Engineer: A tyrosine on one helix of our target, the ferric uptake regulation protein from Betaproteobacteria, offers a binder both a ring and a hydroxyl. The target sequence is: MDPTVYLAAAERHCAARGSKLTDLRRQVLELVLNRRGVVKAYQVLADLQQQRGSAAPPTVYRALDFLVELGLLHKVDALNGFIVCEHFDCQHESLILVCEQCGRVNEVDAASGLARLREMAQAAGFALSPQNLVLAGRCQSCAA

The starting nanobody, numbered sequentially rather than by an antibody scheme, is: EVQLVESGGGLVQAGGSLRLSCVASGIVRNLWLQAWYRQPPGNERDWVATIEDDVTHYADSVKGRFTVSRDNAKNTLYLQMNSLEPEDTATYYCWDRNQKIWGQGTLVTVSS

Analyst: That tyrosine is the target's Y61, met by the binder's L33, T50, W95 and R97. Every structure and outcome here is a model's prediction, plausible but never measured.

Engineer: Take D53R/N98V. In CDR2, D53 salt-bridges to target K40 and hydrogen-bonds to N80; in CDR3, N98 grazes target K75 and D77. Is affinity likely to rise or fall?

Analyst: It is predicted to fall sharply, with no reliable docking. Arginine facing K40 probably turns attraction into repulsion, though the valine may contribute.

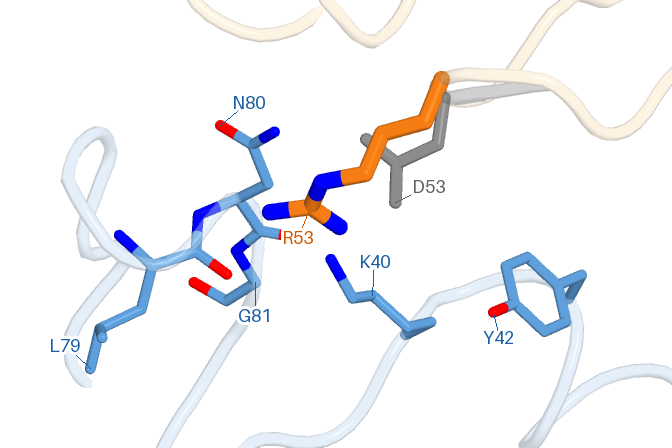
D53R overlaid on the earlier pose near target K40 and N80, with the old side chain gray, the new one orange and target residues blue. The close-ups each come from a single predicted structure, whose polar contacts are dashed; a bond that most other predictions lack is treated as absent in the text.

Engineer: L33 in CDR1 and T50 in CDR2 both lie against target Y61, and T50 hydrogen-bonds to it. With L33D/T50I, does the binder hold on differently?

Analyst: Yes, its modelled hold weakens. D33 bonds to target N80, and I50 meets P57 and Y61 but has no hydroxyl. Binder W32 also leaves target G81 and F82. Either swap could be responsible.

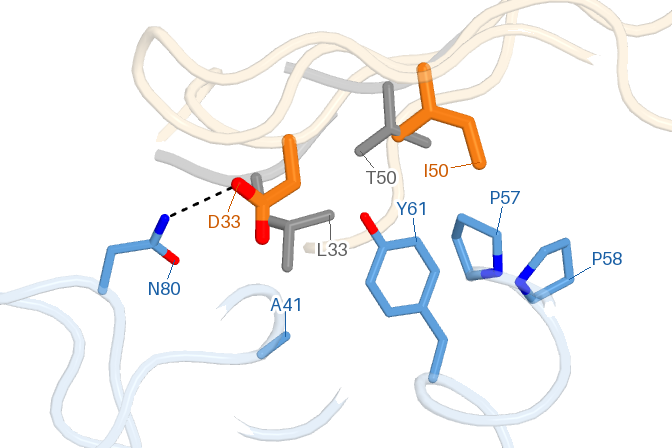
L33D/T50I near target P57, Y61 and N80.

Engineer: The binder's H57, in CDR2, rests on target Y42, L45 and P57. Characterise the effect of H57L.

Analyst: Favourable: predicted binding improves, and this becomes the parent sequence. Leucine touches only L45, so the gain may come from a better hydrophobic match that avoids burying polar ring nitrogens.

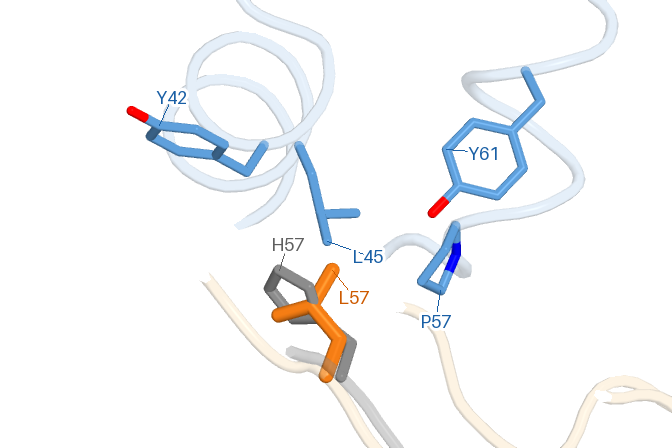
H57L beside target Y42, L45 and P57.

Engineer: In this parent, N98 hydrogen-bonds to target D77. Would N98Y be a gain or a loss?

Analyst: A predicted loss. Y98 lies against K75 and D77 and bonds to both, to K75 through backbone, but binder W32 loses its own bond to D77. The larger ring may disturb that arrangement.

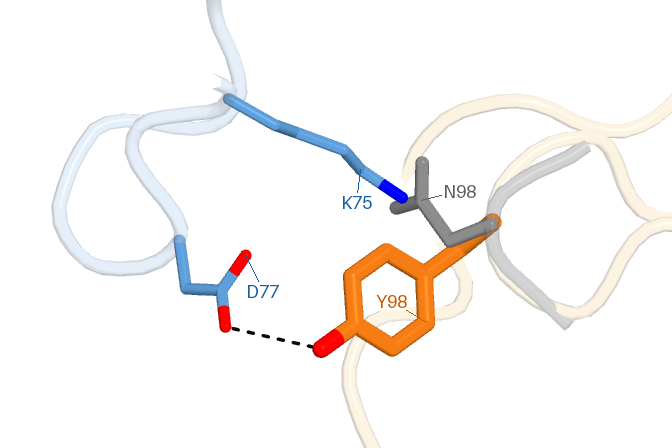
N98Y beside target K75 and D77.

Engineer: W32 in CDR1 also covers target N80, G81 and F82. Does W32F bind more tightly than the parent sequence?

Analyst: No, binding is computed to be weaker. Phenylalanine keeps only N80, and despite new contacts elsewhere, binder N30 leaves D77 and L33 leaves Y61. The indole's breadth and NH donor both seem useful.

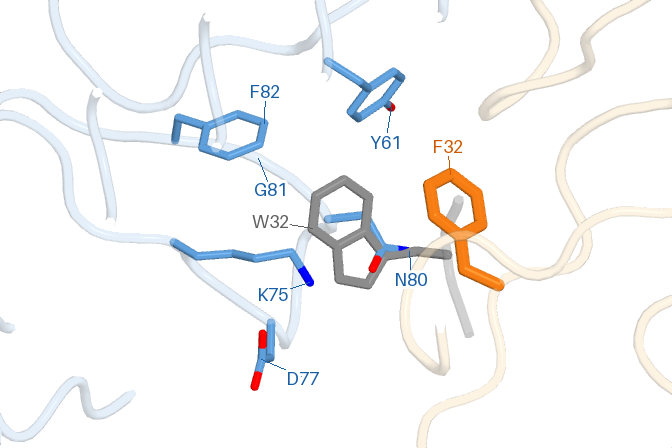
W32F among target D77, N80, G81 and F82.

Engineer: Does W32N/E52L make it stick better? Besides replacing that tryptophan, it removes CDR2's E52, which nestles against target K40, A41 and Y42 and bonds to the backbone of the last two.

Analyst: No, predicted binding is far worse, and the model finds no convincing placement. Asparagine lacks the indole's surface and leucine cannot accept those hydrogen bonds, so both are suspect.

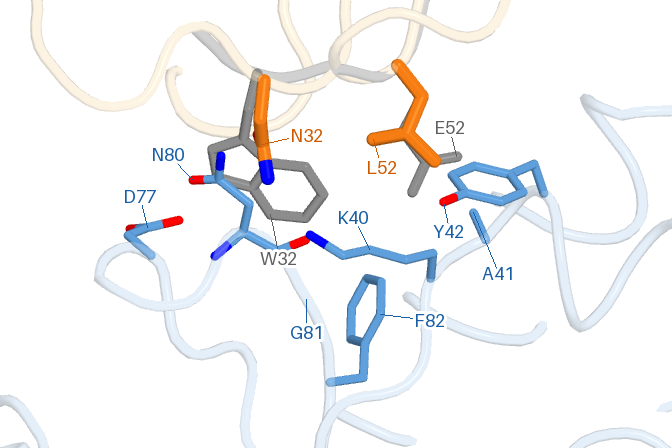
W32N/E52L overlaid on the earlier pose, near target K40, A41, Y42, D77 and F82.

Engineer: Assess Q34M/V55R. Q34 in CDR1 has no lasting target contact, while V55 in CDR2 leans on target Y42.

Analyst: It is likely to lose a great deal of affinity, and its pose is uncertain. Arginine may be too long or too positive here, but methionine could equally unsettle the nanobody.

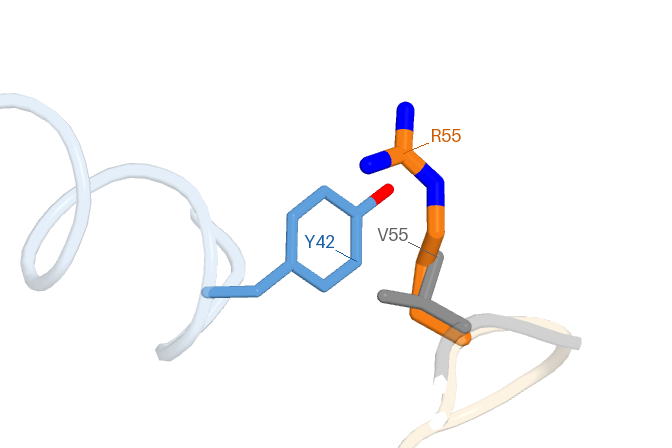
V55R beside target Y42.

Engineer: What if we swap in E52K/R97Q? E52 makes those backbone bonds, and R97 in CDR3 pairs with target D65 and touches F82.

Analyst: The predicted hold largely fails, leaving no trustworthy complex. Lysine would bring positive charge next to K40, and glutamine gives up the salt bridge. Their effects cannot be separated.

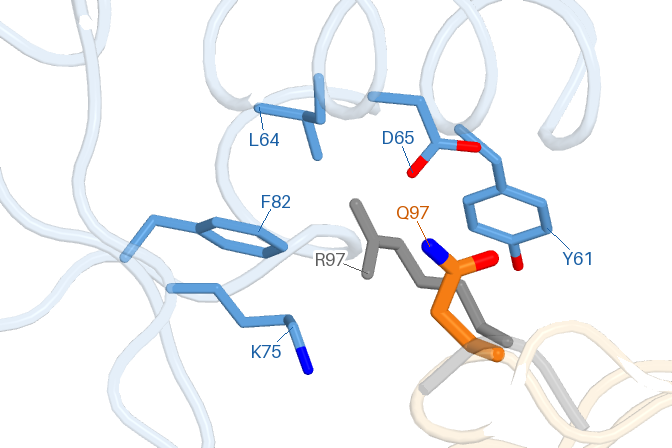
R97Q overlaid on the earlier pose near target Y61, D65 and F82.

Engineer: How would you characterise E52R/L57H? It changes the same glutamate and returns the leucine on target L45 to histidine.

Analyst: Strongly unfavourable in the model, with no settled pose. The starting design docks with H57, so arginine is the likelier cause: it cannot replace a carboxylate as an acceptor.

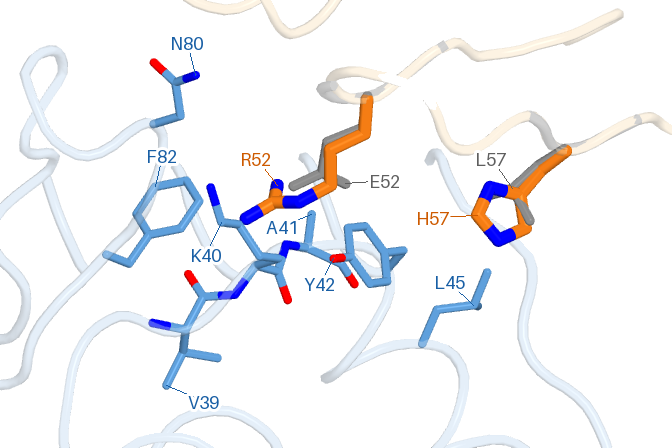
E52R/L57H overlaid on the earlier pose near target K40, A41, Y42 and L45.

Engineer: Is V55I/N98L a gain or a loss, given that V55 contacts target Y42 and N98 bonds to D77?

Analyst: A large predicted loss, without dependable docking. Leucine cannot hydrogen-bond to D77 through its side chain, but this pair alone cannot assign blame.

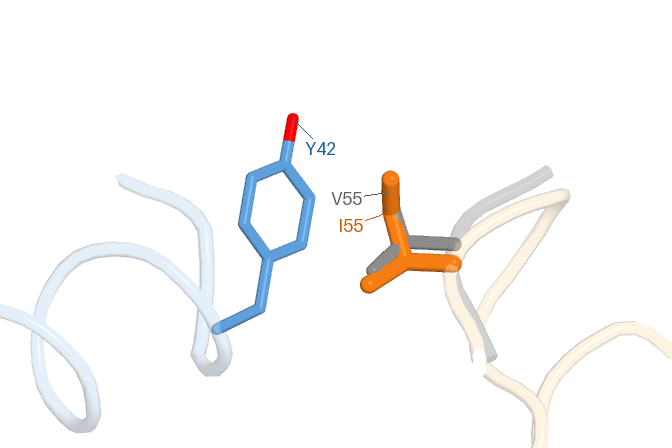
V55I next to target Y42.

Engineer: Then take V55I alone, at that Y42 contact. Does it bind more tightly than the parent sequence?

Analyst: No, computed binding is essentially unchanged, so we keep valine. Isoleucine still rests on Y42. That implicates N98L in the previous variant, alone or in combination.

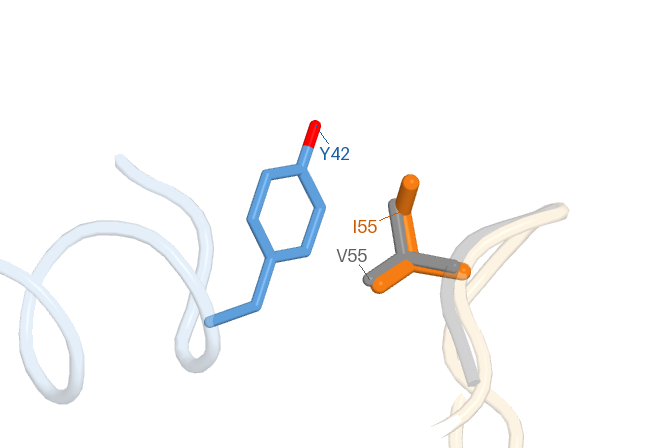
The single swap V55I against target Y42.

Engineer: L33 sits against target Y61. Does L33F help the binder stick?

Analyst: No, it worsens predicted binding. F33 reaches A41 as well as Y61, but binder W32 trades D77 and F82 for a bond to N80, and L57 leaves target L45. The ring probably nudges the interface out of register.

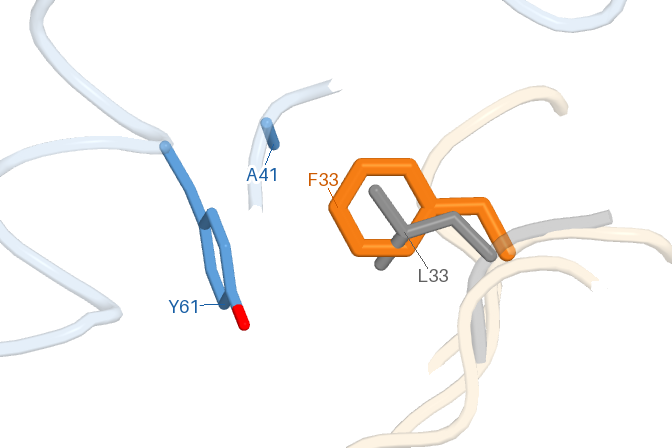
L33F beside target A41 and Y61.

Engineer: Assess N30K/D53Q. N30 in CDR1 bonds to target D77, and D53 engages target K40 and N80.

Analyst: Affinity is expected to drop steeply. K30 only brushes N80, Q53 hardly reaches K40, and binder W32 slips off D77, G81 and F82. Both short polar residues may help position the loops, though neither is isolated.

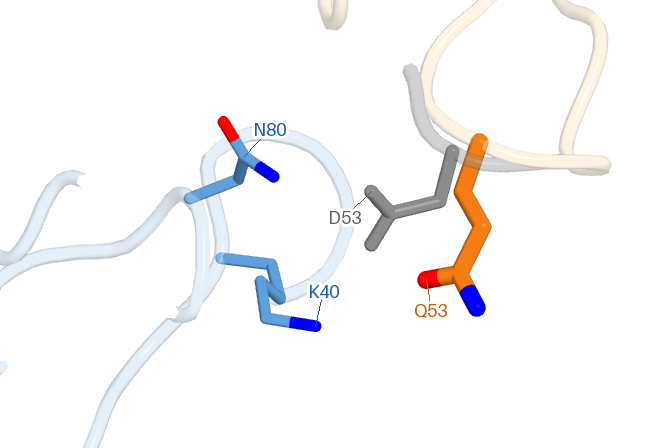
D53Q near target K40 and N80.

Engineer: If we swap in only E52I, replacing the glutamate bonded to the target's A41 and Y42 backbone, does the hold change?

Analyst: Yes, the modelled hold is far weaker, with no credible pose. This isolates position 52. Its carboxylate probably caps exposed backbone NH groups at the start of a helix, which none of leucine, isoleucine, lysine or arginine can do.

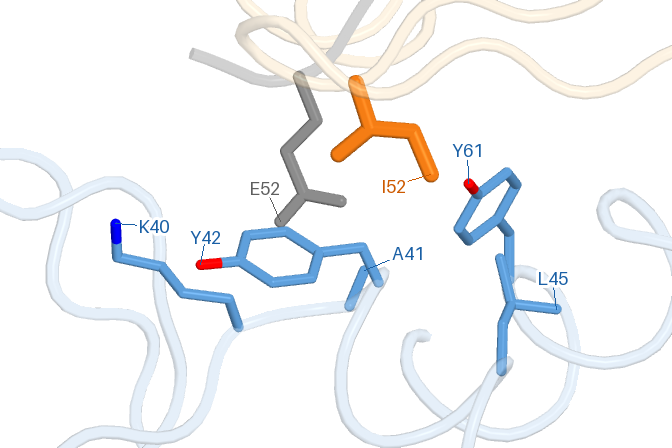
E52I near target K40, A41 and Y42.

Engineer: Characterise R97W/N98G. R97 has its salt bridge to target D65 and contact with F82, and N98 its bond to D77.

Analyst: Favourable: binding is predicted to improve, making this the parent sequence. W97 spreads across target Y61, L64, D65, K75 and F82 and bonds to Y61's backbone. G98 just skims K75, while binder K100 now pairs with D65. The indole plausibly fills a partly hydrophobic patch, with glycine giving room or flexibility, but neither earns the credit alone.

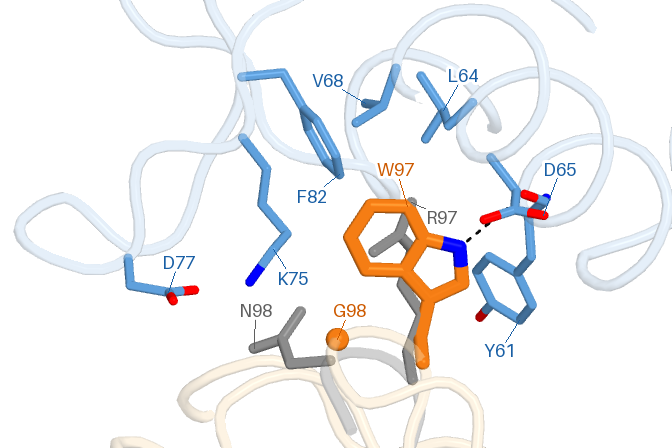
R97W/N98G among target Y61, L64, D65, K75 and F82.

Engineer: V28 in CDR1 and Q99 in CDR3 make no persistent target contact. Would V28T/Q99N be a gain or a loss?

Analyst: Neither, by prediction, so the parent sequence stays. Both new residues remain off the interface, and an added backbone hydrogen bond between binder G98 and target K75 brings no clear benefit.

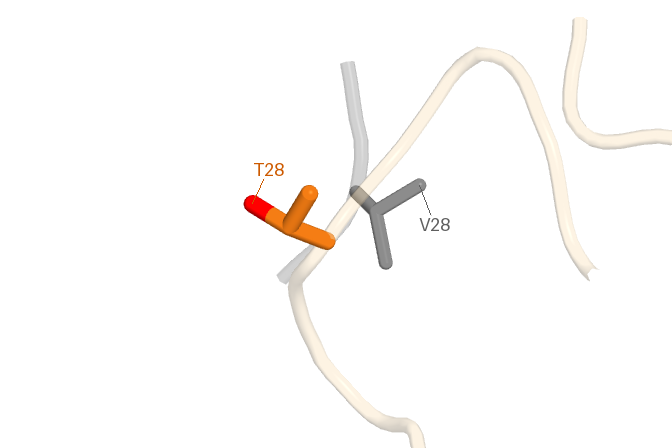
V28T, with no target residue close enough to draw.

Engineer: Which design comes out best overall?

Analyst: The H57L/R97W/N98G variant, predicted to bind better than the start, with a moderately confident interface. Its sequence is: EVQLVESGGGLVQAGGSLRLSCVASGIVRNLWLQAWYRQPPGNERDWVATIEDDVTLYADSVKGRFTVSRDNAKNTLYLQMNSLEPEDTATYYCWDWGQKIWGQGTLVTVSS

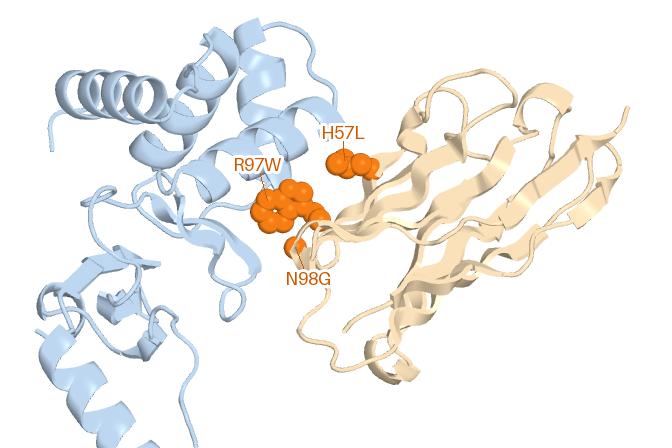
The final complex, target pale blue and binder pale orange, with side chains changed by H57L/R97W/N98G as orange spheres.

Engineer: What does this target want from a binder?

Analyst: The predictions favor glutamate at binder position 52 for the A41 and Y42 backbone, and tryptophan at 32 for D77 and the N80 to F82 stretch. Keeping D53 opposite K40 also looks wise, though it only changes in paired swaps.

Around target Y61, the favored design keeps L33, T50 and W95 and adds W97 together with G98, leaving K100 to pair with D65. Leucine at binder 57 suits target L45, valine or isoleucine at 55 suits Y42, and framework Y37 and W47 cover the target's P57 and P58 region.

The predictions argue against hydrophobic or positive residues at 52, a smaller ring at 32, aspartate or phenylalanine at 33, and tyrosine or probably leucine at 98. They favor new contacts that leave the existing ones in place.